# Pairing a minibinder with a strand of Regulator of ribonuclease activity B

A methionine sits in the middle of this binding site, on a strand whose backbone is available for hydrogen bonding. The target is Regulator of ribonuclease activity B from Yoonia rosea, possibly one domain of it, and the binder is a 70-residue miniprotein. All structures and outcomes here come from calculation, with no binding measured.

Target sequence: MALRRENQHILSNLAKNGLDLSREVEIEFECQFSTKSKAVAARTKMRSLGSLPAEGLYMIAHRTSGKDLCSLLVCVPMIPDVQLISELEARLRFVGDLCGGNVSGWEFPEA

Starting binder: EVEINLPMGDVTFEIVIDADRSIRLRATESVDGVRFRATASLSPDGRILTVRRTFDDGRQVVRRVRVPPQ

Computed backbone of the complex, before any changes:
């Protein structure tokens, strides 16, 4: 409930600042982990909880910087939809809490 | 290293892009009896992965994926 309200506010501000919310964009959700094995476990858990939308995909990316060596990325093409964004973010936050990760949120890629 | 699970219709590909930009590609879910060939290539700047699935009748399905910077 609070997450949906926050995301609605974010989308409203983006629209006020000129972002075209009527076009499909690829939204990227991120959860950071200290090890690859935790990121893999989180991906497995995400899959057990439900399917991504038709063109959604997962990535696991290695980092070379300090504490968080791996990211689980969930990439979903959509016309921005606050319900879908909030549902996916909540699912990733639940999985992150279970698997020892930290969710940084979601973003639109720049053009 | 970036590991990607990429759905393309009835198949999901497991793709690994190594630090030297070499690509490993495997199909991990498929429908029995459907034959196809698959290729993957990376753009010169390393930011776009293109995966092409070619069927026996010549039909192609192509997907492009943004690769996070290393």
């Amino acid at each position: 409930m609070a997450l949906r309200r926050e995301n609605q506010h974010i989308l409203s501000n983006l629209a006020k600042n000129g972002l075209d919310l009527s076009r499909e964009v690829e939204i990227e959700f991120e959860c950071q982990f200290s090890t690859k094995s935790k990121a893999v476990a989180a991906r497995t858990k995400m899959r057990s909880l439900g399917s991504l939308p038709a063109e959604g995909l997962y990535m696991i990316a290695h980092r070379t910087s300090g504490k968080d060596l791996c990211s689980l990325l969930v990439c979903v093409p959509m016309i921005p939809d606050v319900q879908l964004i909030s549902e996916l973010e909540a699912r990733l936050r639940f999985v992150g809490d279970l698997c020892g990760g930290n969710v940084s949120g979601w973003e639109f890629p720049e053009a | 290293e970036v590991e990607i699970n990429l759905p393309m219709g009835d198949v999901t590909f497991e793709i690994v892009i190594d630090a030297d930009r070499s690509i490993r590609l495997r199909a991990t879910e498929s429908v029995d009896g459907v034959r196809f060939r698959a290729t993957a290539s990376l753009s010169p700047d390393g930011r776009i992965l293109t995966v092409r699935r070619t069927f026996d009748d010549g039909r192609q399905v192509v997907r492009r994926v943004r690769v996070p910077p290393q």

The methionine is target Met59, in a strand running from Leu57 to Ala61. Beside it, the target presents positively charged Lys36, Arg43 and Arg47 on helix, and a loop from Ser51 to Gly56. The binder's first strand pairs with the target's, while its sixth strand adds side-chain contacts.

Each step makes several changes to the binder and is compared with the working design, the best one so far.

## Step 1: Glu1→Tyr, Glu3→Asp, Arg63→Glu

The predicted effect is strongly negative. In the starting design, Glu1 forms a salt bridge with target Lys36, Glu3 with Lys36 and Arg43, and Arg63 with Glu55. The changes respectively remove, shorten and reverse these charged groups, which may explain why no reliable pose emerges. The starting design stays.

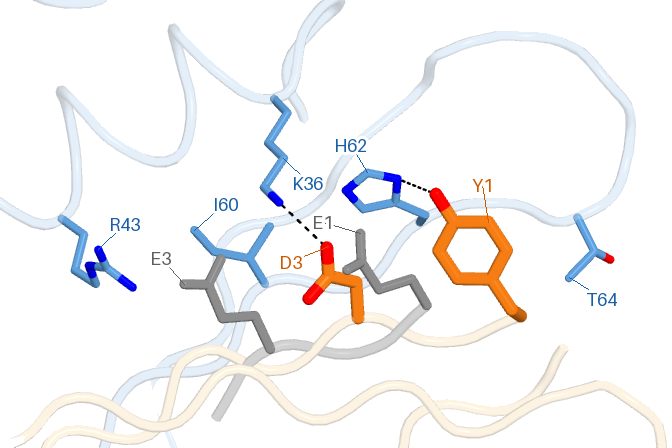
Glu3→Asp and Glu1→Tyr near target Lys36 and Arg43, with old side chains gray, new ones orange and target residues blue. These views use one predicted model apiece and draw its polar contacts as dashes; the text counts only contacts that most of the models share.

## Step 2: Val2→Ile, Asn5→Val, Pro7→Arg

These first-strand changes are favored by the calculation and become part of the working design. The larger Ile2 touches target Ala61 as well as Met59. Val5 gives up asparagine's hydrogen bonds to target Arg43 and Arg47, but rests against Arg43 and Tyr58 and keeps its backbone bond to Tyr58.

Pro7 lay against target Leu57. Arg7 instead hydrogen-bonds to the Leu52 backbone and pairs its own backbone with Gly56. Proline lacks an amide hydrogen, so replacing it plausibly extends the strand pairing, though no change is tested alone. Elsewhere, binder Leu6 now meets Leu57, Arg63 switches its salt bridge from target Glu55 to Glu26, and Glu1 loses a backbone bond to target His62.

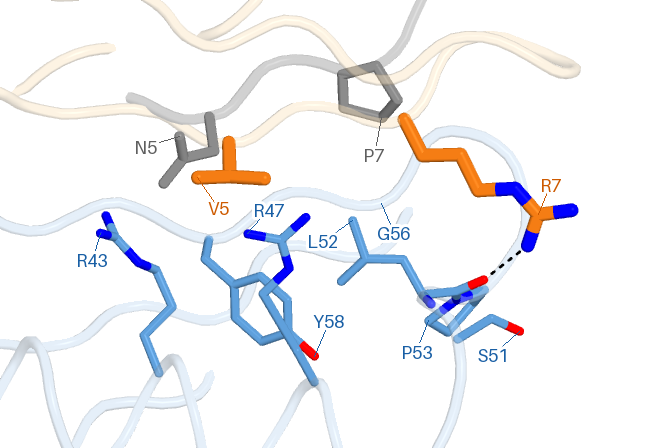
Asn5→Val and Pro7→Arg beside target Arg43, Arg47, Leu52, Gly56 and Tyr58.

## Step 3: Glu3→Asp, Met8→Ala, Arg66→Leu

This set is predicted to diminish binding sharply and is dropped. Glu3 had bridged target Lys36 and Arg43, Met8 grazed Glu55, and Arg66 lay against Pro109. All three side chains get shorter, but without a dependable model of the complex, the cause remains open.

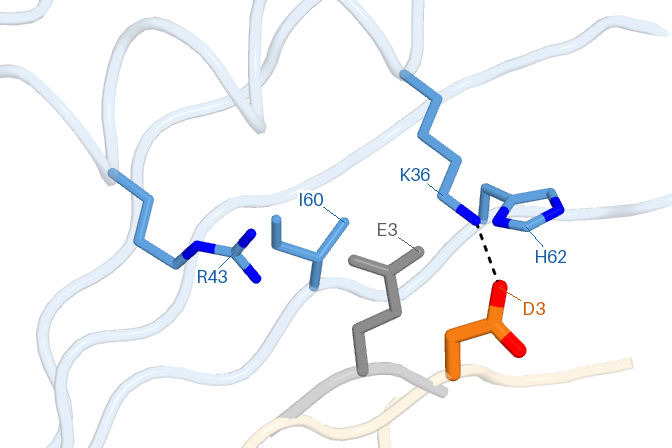
Glu3→Asp near target Lys36, Arg43 and Ile60.

## Step 4: Glu1→Gln, Val65→Ile, Arg66→Glu

The calculation strongly disfavors the variant, leaving the working design as it is. No convincing pose is found. Gln1 lacks the charge that paired with target Lys36. On the sixth strand, Ile65 adds bulk where valine met target Leu57, and Glu66 reverses the charge beside Pro109.

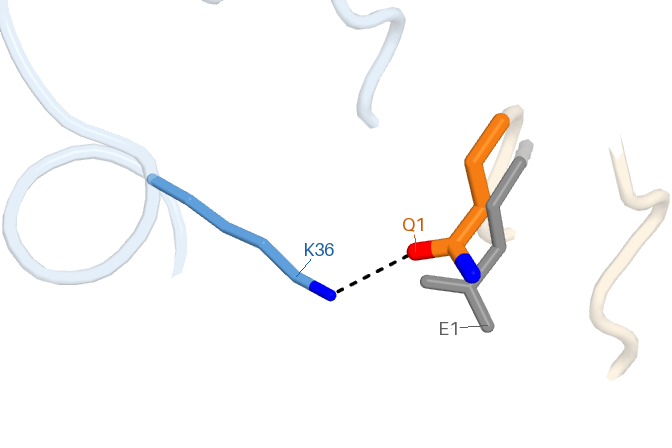
Glu1→Gln next to target Lys36.

## Step 5: Glu3→Lys, Leu6→Glu, Gly9→Thr

The predicted effect is very negative, and none of these is kept. The binder's placement is uncertain, but in the old pose Lys3 would face like charges on target Lys36 and Arg43, while Glu6 would put a charge against nonpolar Leu57. Thr9 may also stiffen a loop that brushed target Glu55.

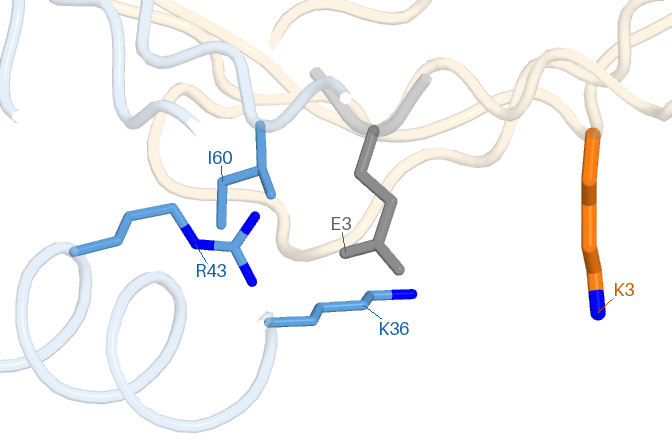
Glu3→Lys laid onto the earlier pose, near target Lys36 and Arg43.

## Step 6: Arg7→Glu, Met8→Leu, Val65→Leu

Strongly disfavored by the calculation, this combination is set aside. Glu7 leaves the target loop to form salt bridges with Arg43 and Arg47, and the binder shifts. Leu8 still only skims the loop and Leu65 still meets target Leu57, but Glu1 loses Lys36, Ile2 loses Met59 and Glu3 loses Arg43. New salt bridges apparently do not repay the disturbance along the strand.

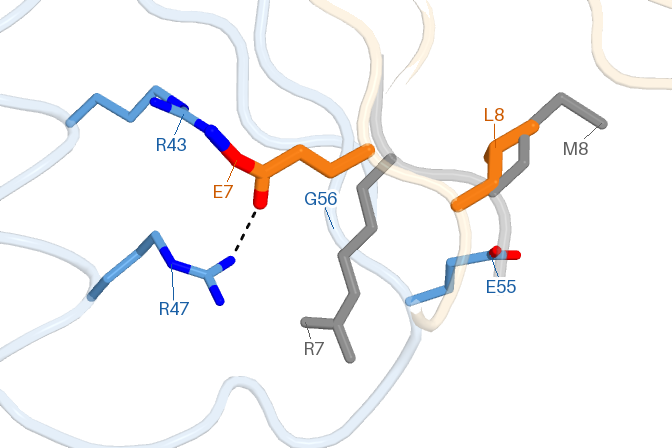
Arg7→Glu and Met8→Leu near target Arg43, Arg47 and Glu55, with the old binder laid onto the new pose.

## Step 7: Ile2→Tyr, Ile4→Trp, Arg66→Asn

These changes are predicted to diminish binding greatly and are discarded. Both isoleucines had packed against target Met59, where large aromatic rings may not fit, and Asn66 has less reach toward Pro109 than arginine. Crowding is only a guess, since the pose is unresolved.

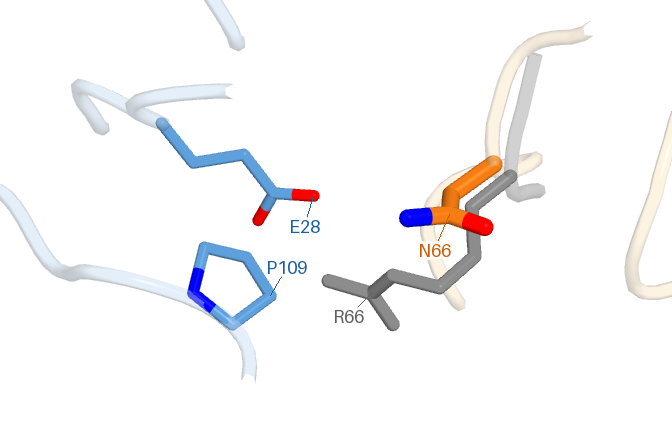
Arg66→Asn laid onto the earlier pose, near target Glu28 and Pro109.

## Step 8: Thr12→Glu, Glu14→Lys, Val67→Asn

A large negative effect is predicted, so the working design stands. Thr12 and Glu14, on the second strand, had only fringe contact with target Arg47, as did the loop residue Val67 with Met59. Such light contacts do not explain why the variant has no reliable pose.

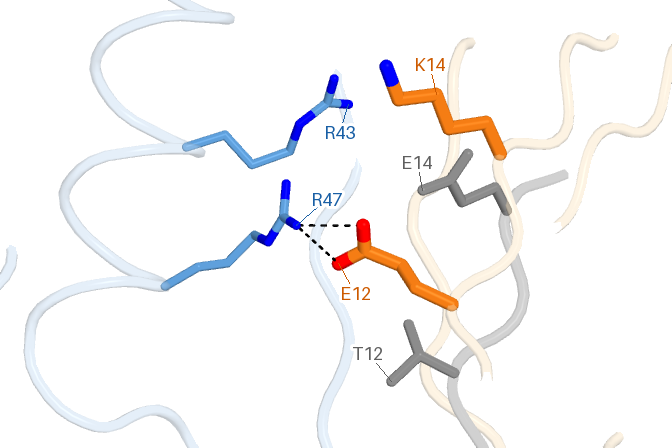
Thr12→Glu and Glu14→Lys near target Arg43 and Arg47.

## Step 9: Glu1→Asp, Leu6→Asp, Arg66→Lys

The calculation disfavors this trio heavily, and it is not retained. Asp1 and Lys66 preserve the charges beside target Lys36 and Pro109. Asp6 is the more drastic change, replacing a hydrophobic partner of target Leu57 with a carboxylate that suits strands poorly. It is a reasonable suspect, although no trustworthy pose is available to check.

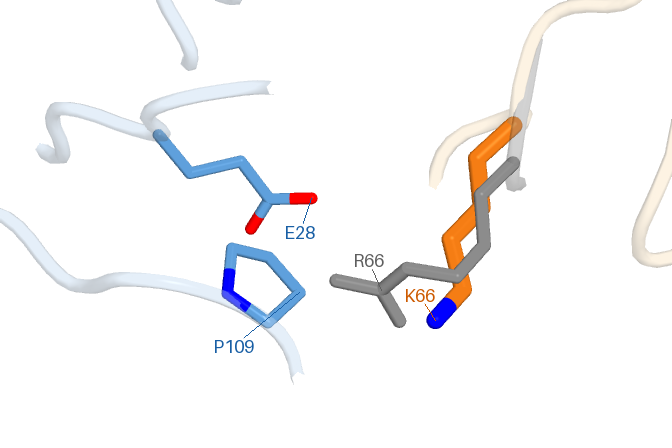
Arg66→Lys laid onto the earlier pose, near target Glu28 and Pro109.

## Step 10: Arg7→Leu, Glu14→Leu, Arg66→Gln

Binding is predicted to diminish markedly, and the changes are left behind. Leu7 keeps none of arginine's contacts with target Leu52 and Gly56, and Leu14 makes no lasting contact. Gln66 trades target Pro109 for glancing contact with Glu26 and Met59. Binder Glu1 regains target His62 and Arg63 swings from Glu26 back to Glu55, but these contacts seem not to replace the hold on the loop.

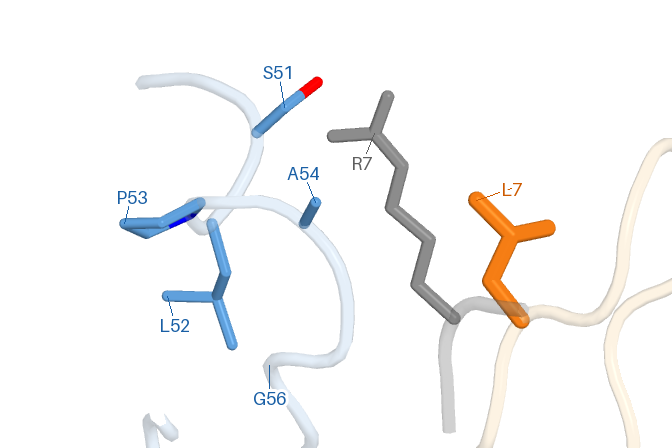
Arg7→Leu beside target Leu52, Pro53, Ala54 and Gly56.

## Step 11: Leu6→Phe, Arg63→Asn, Arg66→Ser

The predicted effect is deeply negative, and the working design is unchanged. Arg63 had linked target Glu26 with the Glu55 backbone, a job for which asparagine probably lacks the length and charge. Phe6 adds bulk at target Leu57, and Ser66 offers Pro109 little surface. The modelled placement is too uncertain to separate these effects.

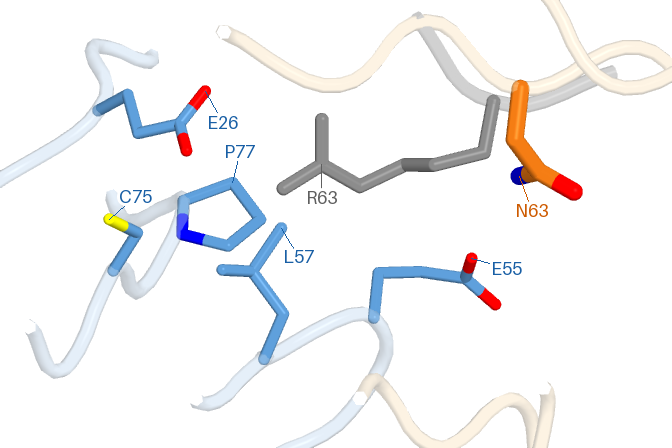
Arg63→Asn laid onto the earlier pose, near target Glu26 and Glu55.

## Step 12: Glu3→Asp, Thr28→Ser, Arg52→Glu

This set is predicted to boost binding greatly and becomes the working design. Asp3 keeps the salt bridge to target Arg43 and the backbone bond to Ile60, but no longer reaches Lys36, which still pairs with binder Glu1. Binder positions 28, in a loop, and 52, on the fifth strand, have no sustained target contact before or after.

The contacts therefore do not explain the gain. A more negative binder might suit the target's basic helix, or its own fold might benefit. Asp3 also appeared in steps 1 and 3, so its accompanying changes evidently matter.

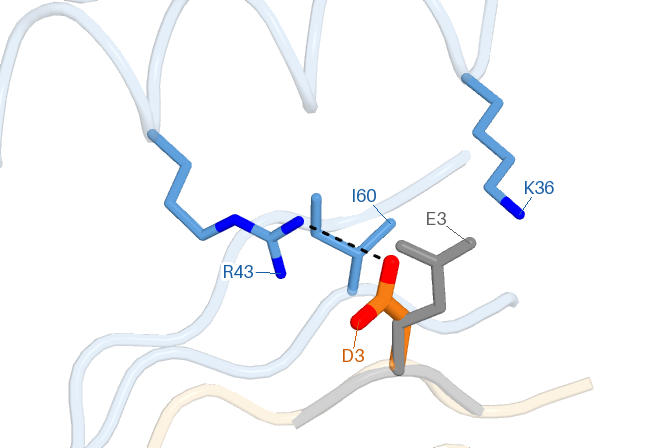
Glu3→Asp alongside target Lys36, Arg43 and Ile60.

## Step 13: Val5→Trp, Arg7→Ala, Thr12→Gly

The calculation strongly disfavors these changes, which are dropped. No firm pose results. Trp5 may crowd the space valine filled by target Arg43 and Tyr58. Ala7 removes a side chain that now rests on target Pro53 and Ala54 while bonding to Leu52, and Gly12, near Arg47, could loosen the binder's second strand.

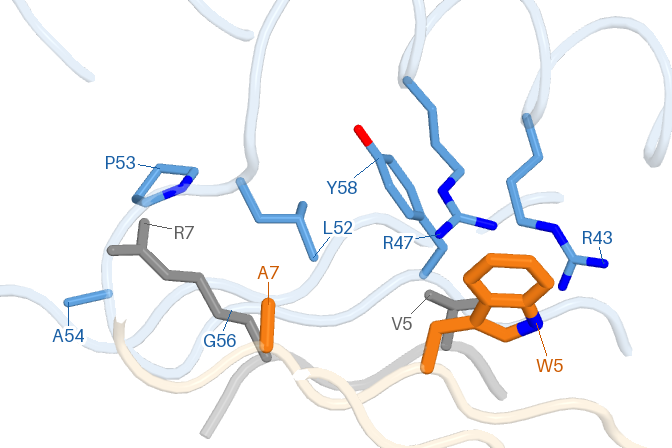
Val5→Trp and Arg7→Ala laid onto the earlier pose, near target Arg43, Leu52, Pro53 and Tyr58.

## Step 14: Glu1→Arg, Ile4→Tyr, Arg66→Tyr

A strongly negative effect is predicted, and the working design holds. Arg1 would turn the attraction to target Lys36 into repulsion, while the tyrosines bring broad rings to the contacts with Met59 and Pro109. Any of these could contribute, as the complex cannot be modelled with confidence.

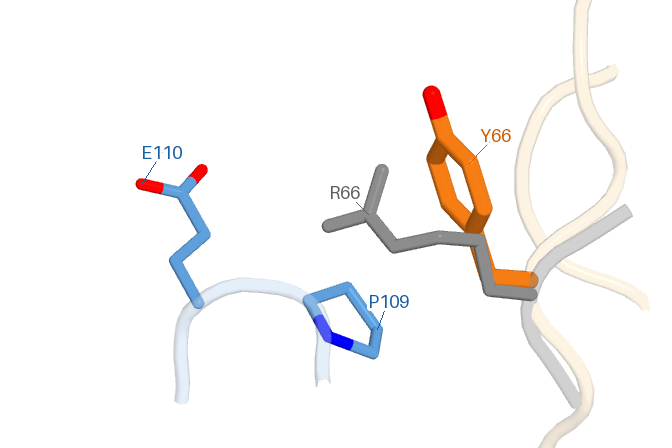
Arg66→Tyr laid onto the earlier pose, near target Pro109 and Glu110.

## Step 15: Val5→Phe, Arg7→Glu, Met8→Pro

This variant is predicted to diminish binding severely and goes no further. Phe5 enlarges the residue against target Arg43 and Tyr58, and Glu7 cannot donate arginine's side-chain hydrogen bond to the Leu52 backbone. Pro8, beside target Glu55, may distort the end of the binder's strand. The pose is undetermined, so these remain inferences.

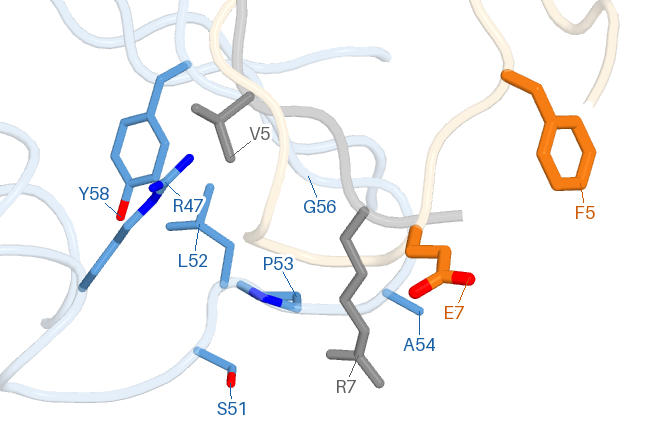
Arg7→Glu and Val5→Phe near target Arg47, Leu52, Gly56 and Tyr58.

## Step 16: Asp3→Glu, Arg7→Lys, Arg63→Tyr

The combination is heavily disfavored by the calculation and is not adopted. Glu3 recovers target Lys36, and binder Pro68 picks up target Leu73. Lys7, however, loses the bonds to Leu52 and Gly56 and merely brushes the loop, suggesting that positive charge alone cannot replace arginine's flat guanidinium group. Tyr63 lies against target Pro77, giving up Glu26 and Glu55.

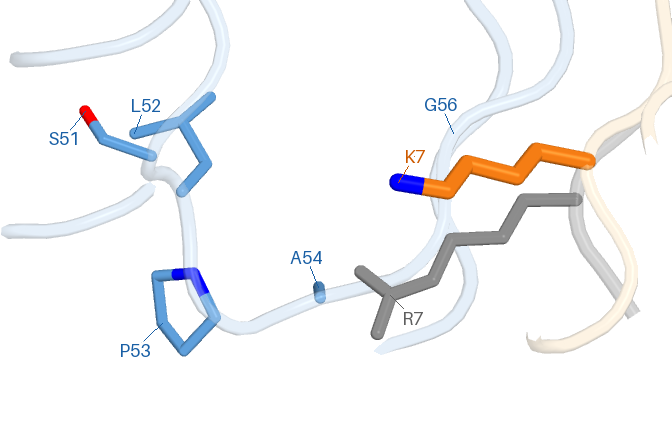
Arg7→Lys beside target Leu52, Pro53, Ala54 and Gly56.

## Step 17: Asp3→Glu, Val5→Leu, Arg7→Glu

The predicted effect is sharply negative, so these changes are rejected. The binder's strand slides by two residues: position 3 now pairs with target His62 instead of Ile60, position 5 with Ile60 instead of Tyr58, and position 7 with Tyr58 instead of Gly56. Glu1 moves from target Lys36 to Thr64, Ile2 leaves Met59, and Gly9 loses a hydrogen bond to Glu55. As in step 6, Glu7 bridges target Arg43 and Arg47, and that attraction may pull the strand along.

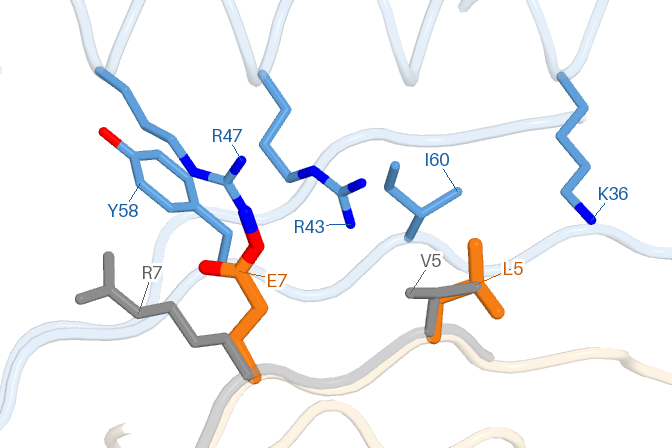
Arg7→Glu and Val5→Leu near target Arg43, Arg47, Tyr58 and Ile60, with the old binder laid onto the new pose.

## Step 18: Glu1→Arg, Asp3→Glu, Leu6→Ser

The calculation disfavors this set by a wide margin, and it is discarded. No credible pose is obtained. Glu3 keeps an acid for target Arg43, but Arg1 would face the like charge of Lys36, and small, polar Ser6 would cover little of Leu57.

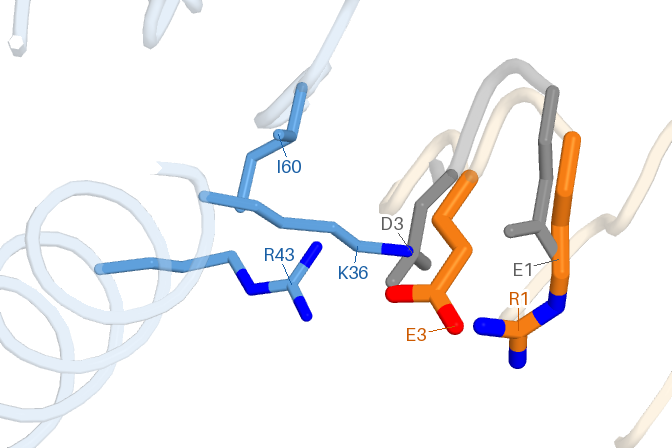
Asp3→Glu and Glu1→Arg laid onto the earlier pose, near target Lys36 and Arg43.

## What the target wants from a binder

The best design is the one from step 12, carrying Val2→Ile, Glu3→Asp, Asn5→Val, Pro7→Arg, Thr28→Ser and Arg52→Glu. Its interface is modelled with confidence, and it is predicted to boost binding greatly over the start.

Final binder: EIDIVLRMGDVTFEIVIDADRSIRLRASESVDGVRFRATASLSPDGRILTVERTFDDGRQVVRRVRVPPQ

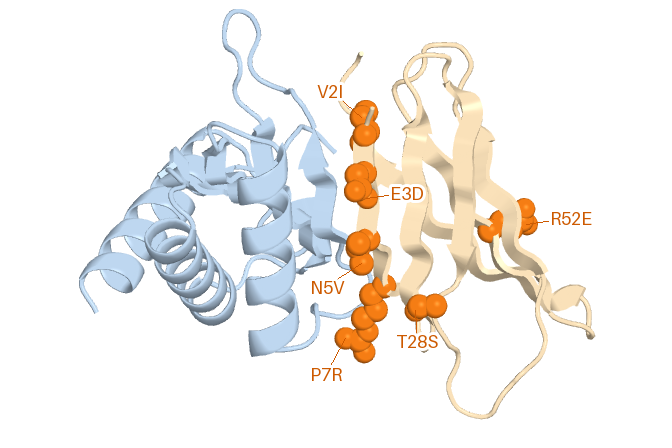
The final complex, with the target pale blue, the binder pale orange and side chains that differ from the start as orange spheres.

Because changes always come in groups, individual preferences are inferred. The predictions favor a first strand whose positions 3, 5 and 7 pair with the backbone of target Ile60, Tyr58 and Gly56. On one face, acidic Glu1 and Asp3 meet target Lys36 and Arg43, compact Val5 fits against Arg43 and Tyr58, and Arg7 holds the loop at Leu52. On the other, aliphatic Ile2, Ile4 and Leu6 cover target Met59 and Leu57, helped by binder Val65 and Pro68. From the sixth strand, Arg63 reaches target Glu26 and Glu55, while Arg66 rests on Pro109.

The predictions disfavor designs with positive charge at binder positions 1 or 3, aromatic bulk at 2, 4, 5 or 6, polar residues at 6, or replacements for the arginines at 7, 63 and 66. An acid at position 7 deserves particular caution, since its modelled salt bridges come with a shifted binder and much weaker predicted binding.